Mutating a nanobody against a glutamate synthase central-N domain protein

The target is a glutamate synthase central-N domain-containing protein from Rhabditida, possibly a single domain of it: MMLSYLQVLKRTTYKGWRTKVIDIVYPTQHDSKGLVPALDRICSEACAAALDGYQVIVLSDRRVCRQLVAISPLLALGAVHQCLLKQQLRMKVAFSMIIYG

The binder, a nanobody numbered sequentially along its chain, starts as: QVQLQESGGGLVQAGGSLRLSCAASGIAVSNNPMAWYRQTPGKQRERIAIIYRFGETDYVDSVKGRFTISRDDAKNTMYLQMNSLIPEDTAVYYCNLLRIGEDYVAQFWGRGTQVTVSS

Backbone model:
């Protein structure tokens, strides 16, 4: 299970592959109440991407700023992985991470 | 039985506006992610706007600032307000609903509505 997360080590464009970037951030003003909706959004986004024929999902905290706080990368990856497994979509996509901290 | 019915398409001059509607039956718009896709001949259908269960929205760069997705729970309808239209927006627009169950996922599609933007 965890090994699938670690196989995607860099952002690359393979010939003919489609990549979907999912931002793992949510508004800072939502504080503790923003996490569940954000996890729901990124899981929905991942399911939609798998169904739309994307082969690579990139979880990115690149947009972190004063107004946007990041979900823990491990939590986001675990949540998306489990969601795709439950929906029988996990085998359709590979993961990559872009984490700036 | 889930059904999605688009309306509001048509011919409009560049710079003009249109509002697309997607009326849903058999499922609530407020409980599910919903999206607008568009397709031009010979190209893949692309998602241009999405509204998630808790109300967050997202857009592709080419429509940001010009298009607004929304929904009205009382009418069980999703909308796409399209402003500052350009000829490149000409396409068939499709309503989509994504139902994520415990152990399944289902997509529902409308039949599409043509939008034509003349210069």
């Amino acid at each position: 299970m965890m090994l699938s997360y670690l196989q995607v080590l860099k952002r690359t464009t393979y010939k003919g592959w489609r990549t979907k970037v999912i931002d793992i951030v949510y508004p800072t003003q939502h504080d503790s109440k923003g996490l569940v909706p954000a996890l729901d959004r990124i899981c929905s986004e991942a399911c939609a991407a798998a169904l739309d024929g994307y082969q690579v999902i990139v979880l990115s905290d690149r947009r972190v700023c004063r107004q946007l706080v990041a979900i823990s990368p491990l939590l986001a990856l675990g949540a998306v992985h489990q969601c795709l497994l439950k929906q029988q979509l996990r085998m359709k996509v590979a993961f990559s991470m872009i984490i700036y901290g | 039985q889930v059904q999605l019915q688009e309306s509001g398409g048509g011919l409009v001059q560049a710079g003009g506006s249109l509002r697309l509607s997607c009326a849903a039956s058999g499922i609530a718009v407020s409980n599910n992610p919903m999206a607008w896709y568009r397709q031009t001949p010979g190209k893949q259908r692309e998602r241009i706007a999405i509204i998630y269960r808790f109300g967050e929205t997202d857009y592709v760069d080419s429509v940001k600032g010009r298009f607004t997705i929304s929904r009205d729970d009382a009418k069980n309808t999703m909308y796409l307000q399209m402003n500052s239209l350009i000829p490149e927006d000409t396409a068939v627009y499709y309503c989509n609903l994504l139902r994520i169950g415990e152990d399944y996922v289902a997509q529902f599609w409308g039949r599409g509505t043509q939008v034509t933007v003349s210069s």

Every structure and binding effect described here is computed, and none is measured.

Round 1 makes the mutation A106→T in the binder's CDR3, where the alanine has no steady contact with the target. Does it bring about stronger predicted binding than that of the starting design, our first baseline?

Result: Yes, stronger binding is predicted, and T106 joins the baseline. The threonine makes no steady contact either, so contacts do not explain the gain. Its branched side chain may favor an extended backbone that positions its neighbors.

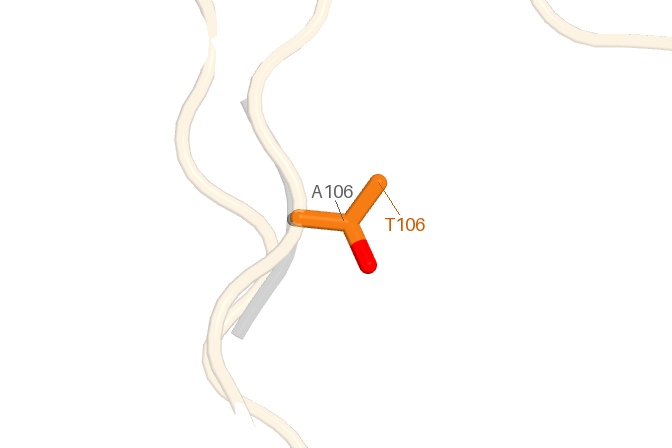
A106→T, with no target residue near enough to draw; close-ups show the old side chain in gray, the new in orange and target residues in blue. Only one of the repeated predictions is pictured each time, with dashes for its possible hydrogen bonds; the text follows the consensus of the predictions, so the two can differ.

Round 2 pairs Y104→Q with V105→I in CDR3. Both old residues hydrogen-bond through the backbone to target Q87, and the valine also packs against target C47, L51 and Q87. Does the pair weaken predicted binding?

Result: No, it strengthens it in the model, and both mutations are kept. The contacts stay the same. The larger isoleucine may fill this mostly nonpolar patch better, but neither mutation can be credited alone.

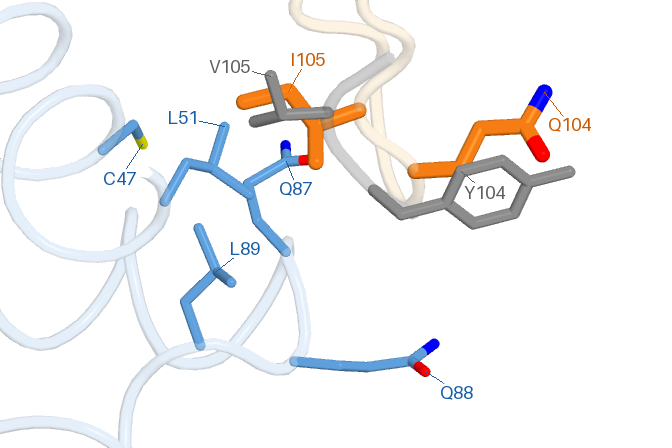
Y104→Q and V105→I, with target C47, L51, Q87, Q88 and L89.

Round 3 tries F54→Y in CDR2, where the phenylalanine lies against target P37 and D40. Would adding a hydroxyl help or hurt the interaction?

Result: Neither, really, by the prediction, so F54 stays. Tyrosine rests on the same residues, suggesting that the ring does the work and the hydroxyl adds little.

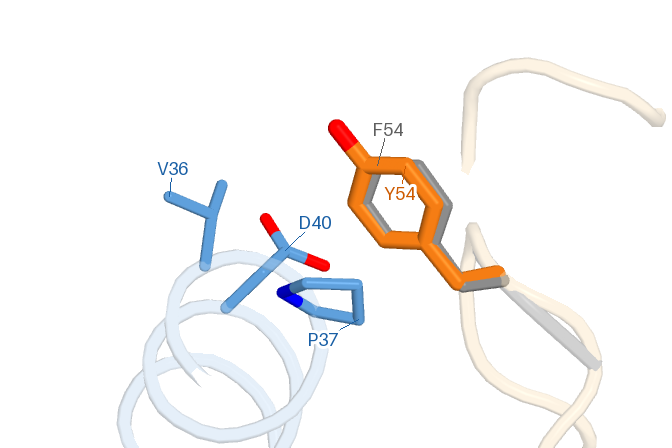
F54→Y, with target V36, P37 and D40.

Round 4 reverses a CDR2 charge with R53→E. The arginine leans on target D40 and forms a salt bridge with it. Does glutamate give stronger predicted binding than the baseline?

Result: No, predicted binding weakens greatly. E53 hydrogen-bonds to target S44 instead. Elsewhere, binder D58 gains a salt bridge to target K20, and binder I100 loses its packing on target Q87. The likely cost is that attraction to D40 turns into repulsion.

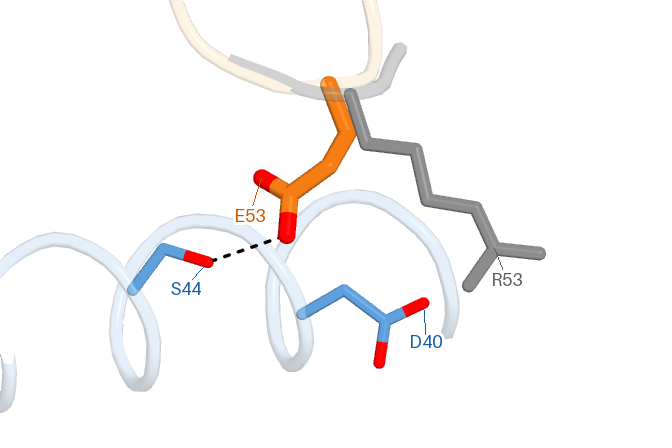
R53→E, with target D40 and S44.

Round 5 shortens a CDR3 side chain with L98→A. The leucine sits against target A48, on a helix. Does trimming it weaken binding?

Result: Yes, the predicted loss is large. The model cannot place the binder with confidence, so there are no new contacts to read. Leucine probably covers a nonpolar spot that alanine is too short to reach.

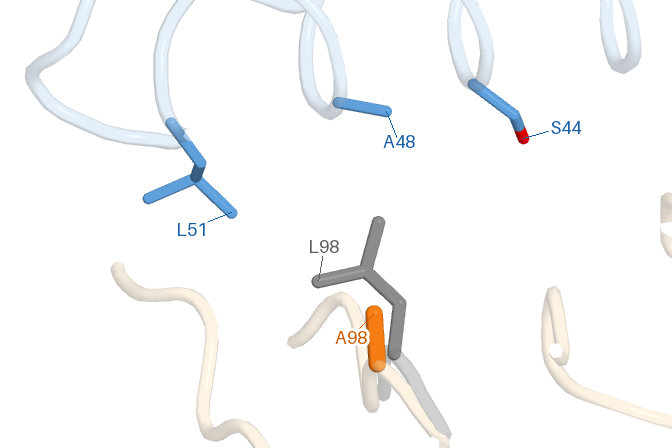
L98→A, with target S44, A48 and L51.

Round 6 tries I105→L. The isoleucine nestles against target C47, L51 and Q87, with a backbone hydrogen bond to Q87. Would moving the side chain's branch help or hurt?

Result: Predicted binding hardly moves, and I105 remains. Leucine keeps these contacts, while binder E102 picks up a salt bridge to target K86 with no net benefit. The patch seems to accept either shape of aliphatic side chain.

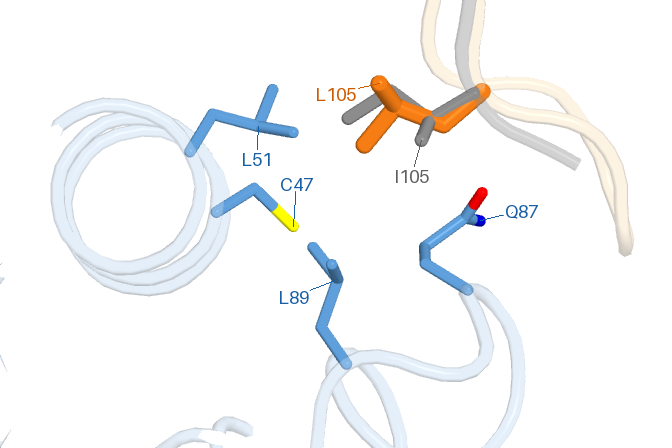
I105→L, with target C47, L51, Q87 and L89.

Round 7 brings Y52→S in CDR2. The tyrosine lies across target R41, S44 and E45. Does serine bring about stronger binding than the baseline's?

Result: No, modelled binding weakens. S52 touches only R41. Binder P33 and I50 now meet target S44 and E45, and binder Q44 hydrogen-bonds to target R18. However, binder E56 loses its salt bridge to R41, and binder I100 comes off S44. The interface appears to rearrange without making up for the ring's broad coverage.

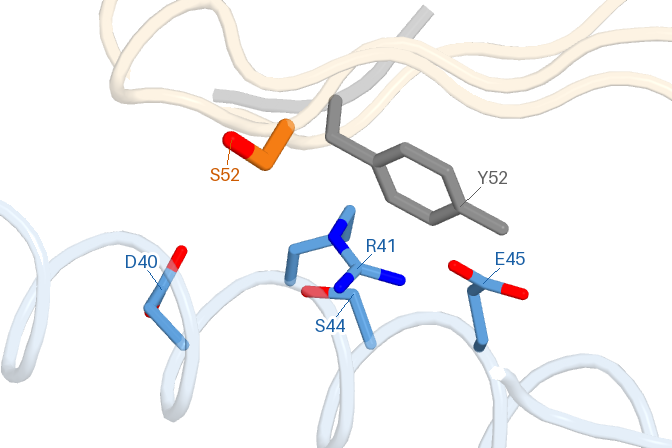
Y52→S, with target D40, R41, S44 and E45.

Round 8 returns to the arginine that packs and pairs with target D40, this time with R53→I. Does a nonpolar side chain here weaken binding?

Result: Yes, predicted binding falls sharply, and no reliable pose emerges. Isoleucine cannot repel D40, so simply losing the positive partner for that carboxylate may be enough to do the damage.

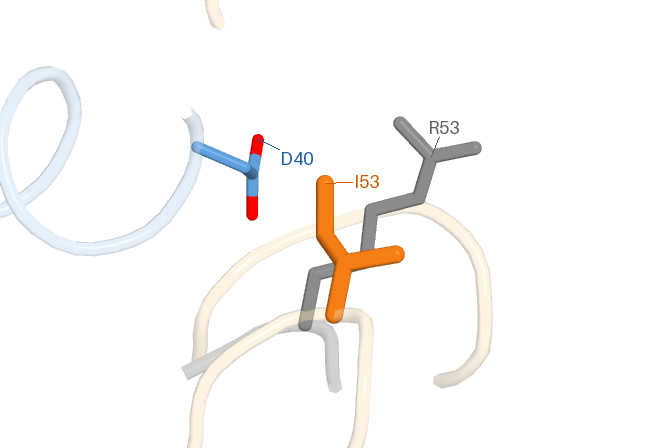
R53→I, with target D40.

Round 9 makes E102→Y in CDR3, where the glutamate only grazes target K86 and Q87. Would a ring here help or hurt?

Result: Neither, as computed, and E102 stays. Y102 packs against K86 and makes a backbone hydrogen bond to Q87. These added contacts bring no predicted gain, perhaps because they lie at the exposed rim of the site.

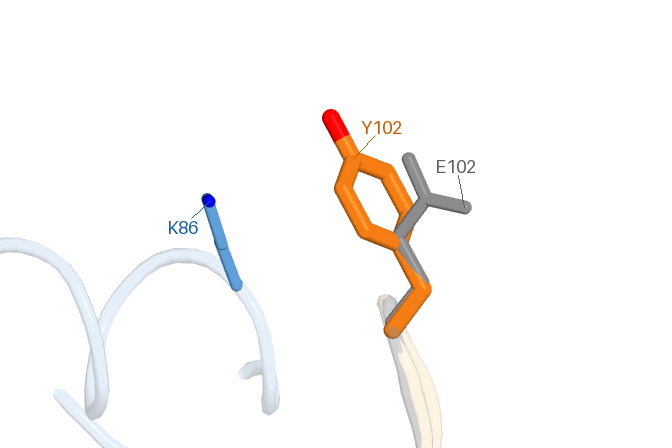
E102→Y, with target K86.

Round 10 combines R53→E with E102→K. The arginine is the salt-bridge partner of target D40, while the glutamate just brushes target K86 and Q87. Does this double charge swap bind more strongly than the baseline?

Result: No, binding is predicted to weaken. E53 again turns to target S44, and K102 makes as little contact as the glutamate did. As in round 4, binder D58 pairs with target K20 and binder I100 leaves target Q87; binder L98 also gains packing on target L51. R53→E is the likely cause, given its effect alone, though the contacts do not clearly explain why this loss is milder.

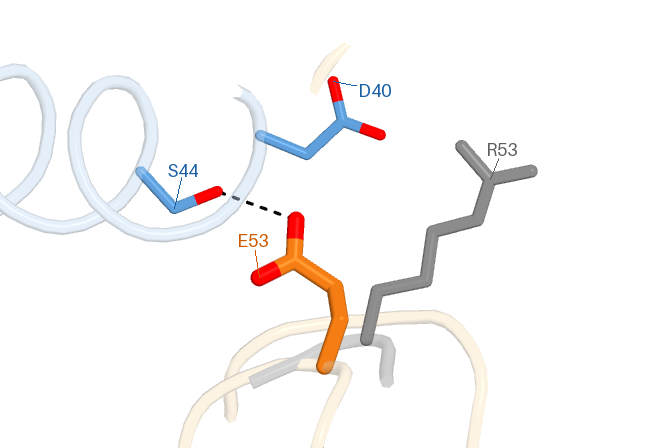
R53→E, with target D40 and S44.

Round 11 tries D58→Q in CDR2. The aspartate sits close to target E45, which is also negative. Does the mutation weaken binding?

Result: No, it strengthens predicted binding, and Q58 enters the baseline. The glutamine hydrogen-bonds to E45. A neutral amide can donate a hydrogen bond to a carboxylate, so this probably replaces a repulsion with an attraction.

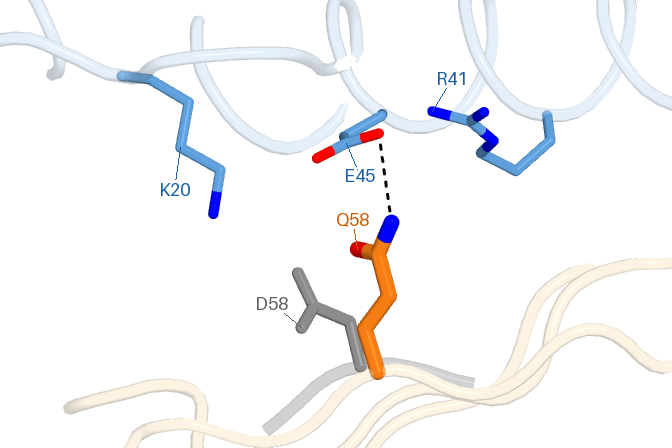
D58→Q, with target K20, R41 and E45.

Round 12 makes L98→H. In the current baseline, the leucine rests on target A48 and L51. Would histidine help or hurt the interaction?

Result: Hurt, and badly, according to the model, which finds no trustworthy pose. Histidine has bulk but is flat and polar. Taken with the alanine result, this suggests that the spot needs both size and nonpolar character.

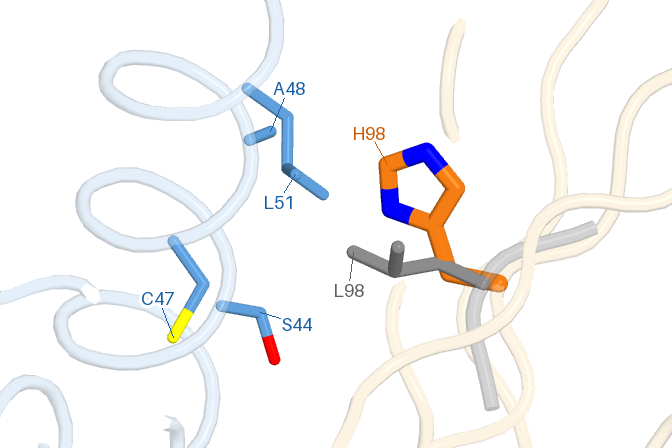
L98→H, with target S44, C47, A48 and L51.

Round 13 joins E56→W in CDR2 with E102→A in CDR3. E56 packs on target R41 and forms a salt bridge with it, whereas E102 lightly touches target K86 and Q87. Does the pair give stronger binding than the baseline?

Result: No, computed binding weakens. W56 still lies against R41 but cannot form the salt bridge, and A102 remains marginal. Since position 102 tolerated tyrosine, suspicion falls on the lost charge or added bulk at 56, although the pair does not isolate it.

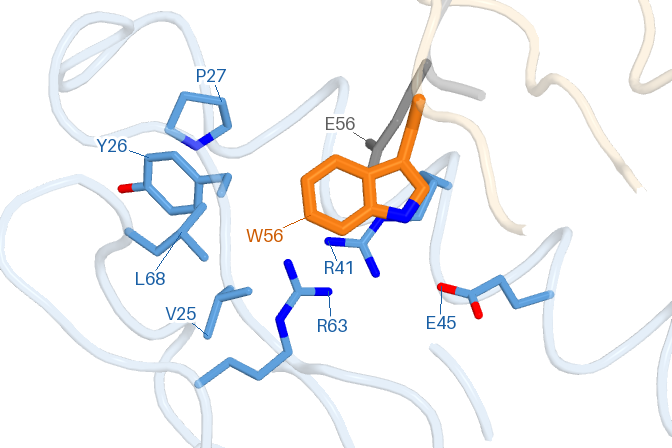
E56→W, with target V25, Y26, P27, R41, E45, R63 and L68.

Round 14 tests R53→K, replacing the arginine that bridges to target D40. Does lysine weaken binding?

Result: No, predicted binding looks unaffected, and R53 is retained. K53 packs against D40 without a modelled salt bridge. A positive charge near D40 therefore seems to matter more than the exact geometry of the pairing.

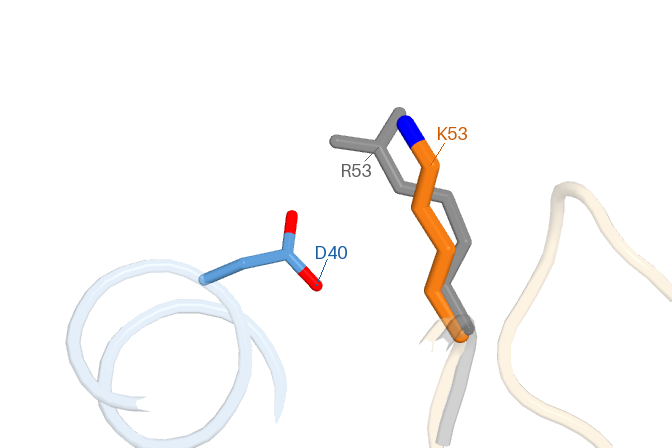
R53→K, with target D40.

Round 15 combines F54→L with I105→L. The phenylalanine covers target P37 and D40. The isoleucine now contacts target C47, L51, Q87 and L89, and has its backbone bond to Q87. Would the two leucines help or hurt?

Result: Hurt, by a wide predicted margin. L54 keeps P37 but loses D40, L105 loses only L89, and binder I100 gains packing on target C47. Because I105→L alone made little difference on an earlier baseline, the missing ring at 54 is the likelier cause.

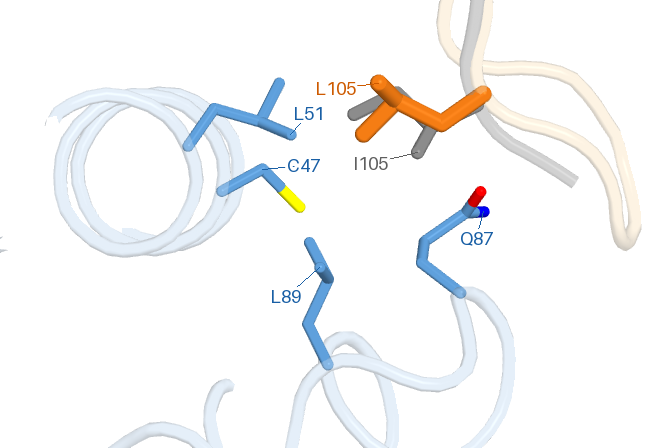
I105→L, with target C47, L51, Q87 and L89.

Round 16 tries R53→Q, putting a neutral polar residue in place of the salt-bridge partner of target D40. Does it bring about stronger binding than the baseline's?

Result: No, modelled binding is far weaker. Like glutamate before it, Q53 hydrogen-bonds to target S44 and leaves D40. Polarity alone apparently cannot stand in for positive charge here.

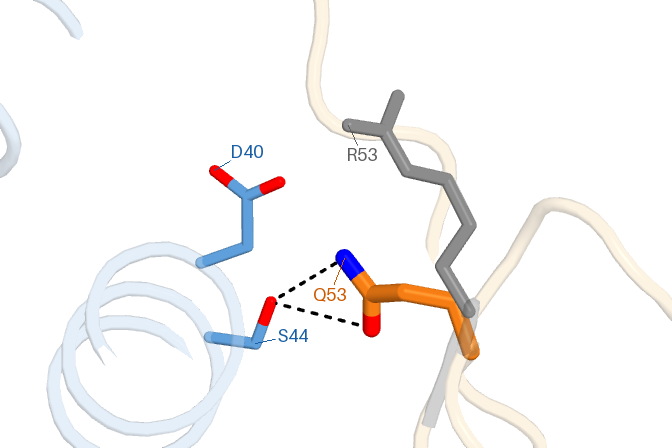
R53→Q, with target D40 and S44.

Round 17 pairs E56→D with D103→N. E56 has its packing and salt bridge with target R41, while D103, in CDR3, only skims target K86, Q87 and Q88. Does this pair weaken binding?

Result: No, it looks unaffected in the prediction, and the baseline stands. The shorter D56 scarcely reaches R41, and N103 gains a backbone hydrogen bond to Q88. The effects may cancel, or a nearby negative charge at 56 may suffice without the salt bridge.

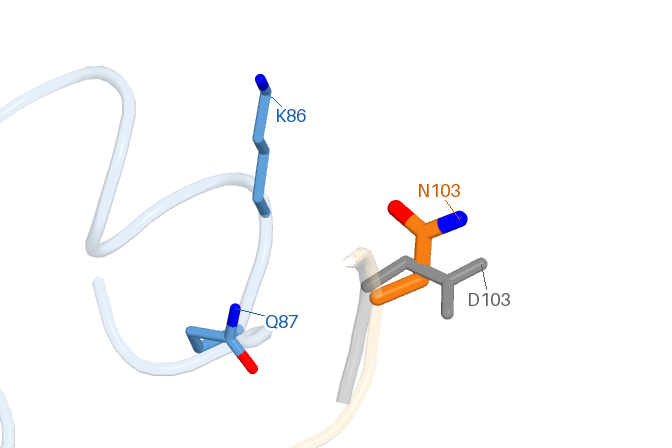
D103→N, with target K86 and Q87.

The best design overall is the round 11 baseline, carrying D58→Q, Y104→Q, V105→I and A106→T. Its modelled interface is confident, and it is predicted to bind far better than the start.

Its sequence is: QVQLQESGGGLVQAGGSLRLSCAASGIAVSNNPMAWYRQTPGKQRERIAIIYRFGETQYVDSVKGRFTISRDDAKNTMYLQMNSLIPEDTAVYYCNLLRIGEDQITQFWGRGTQVTVSS

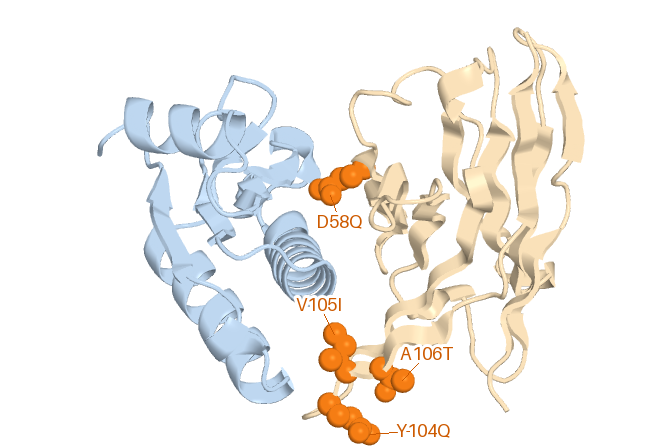
The final complex, with the target pale blue, the binder pale orange and side chains that differ from the start as orange spheres.

What, then, does this target want from a binder? Along the target helix from P37 to E45, the predictions favor a CDR2 with matching charges and broad rings. That means arginine or lysine at 53 facing D40, tyrosine at 52 across R41, S44 and E45, and phenylalanine or tyrosine at 54 over P37 and D40. They also favor neutral glutamine at 58 beside E45 and, less certainly, an acidic residue at 56 near R41.

Over target C47, A48 and L51, the predictions favor aliphatic CDR3 side chains: leucine at 98, and isoleucine or leucine at 105. The best design also holds target Q87 through backbone bonds from binder 101, 104 and 105, and has threonine at 106, whose benefit contacts do not explain. Binder I100, Q107 and the framework residues Y37 and R47 contact the target too, but are untested.

The predictions argue against losing the positive charge at 53, putting alanine or histidine at 98, shrinking 52 to serine, or leaving aspartate at 58. Leucine at 54 and tryptophan at 56 look unfavorable as well, though each is seen only alongside another mutation. Extra contacts from 102 and 103 bring no evident predicted gain.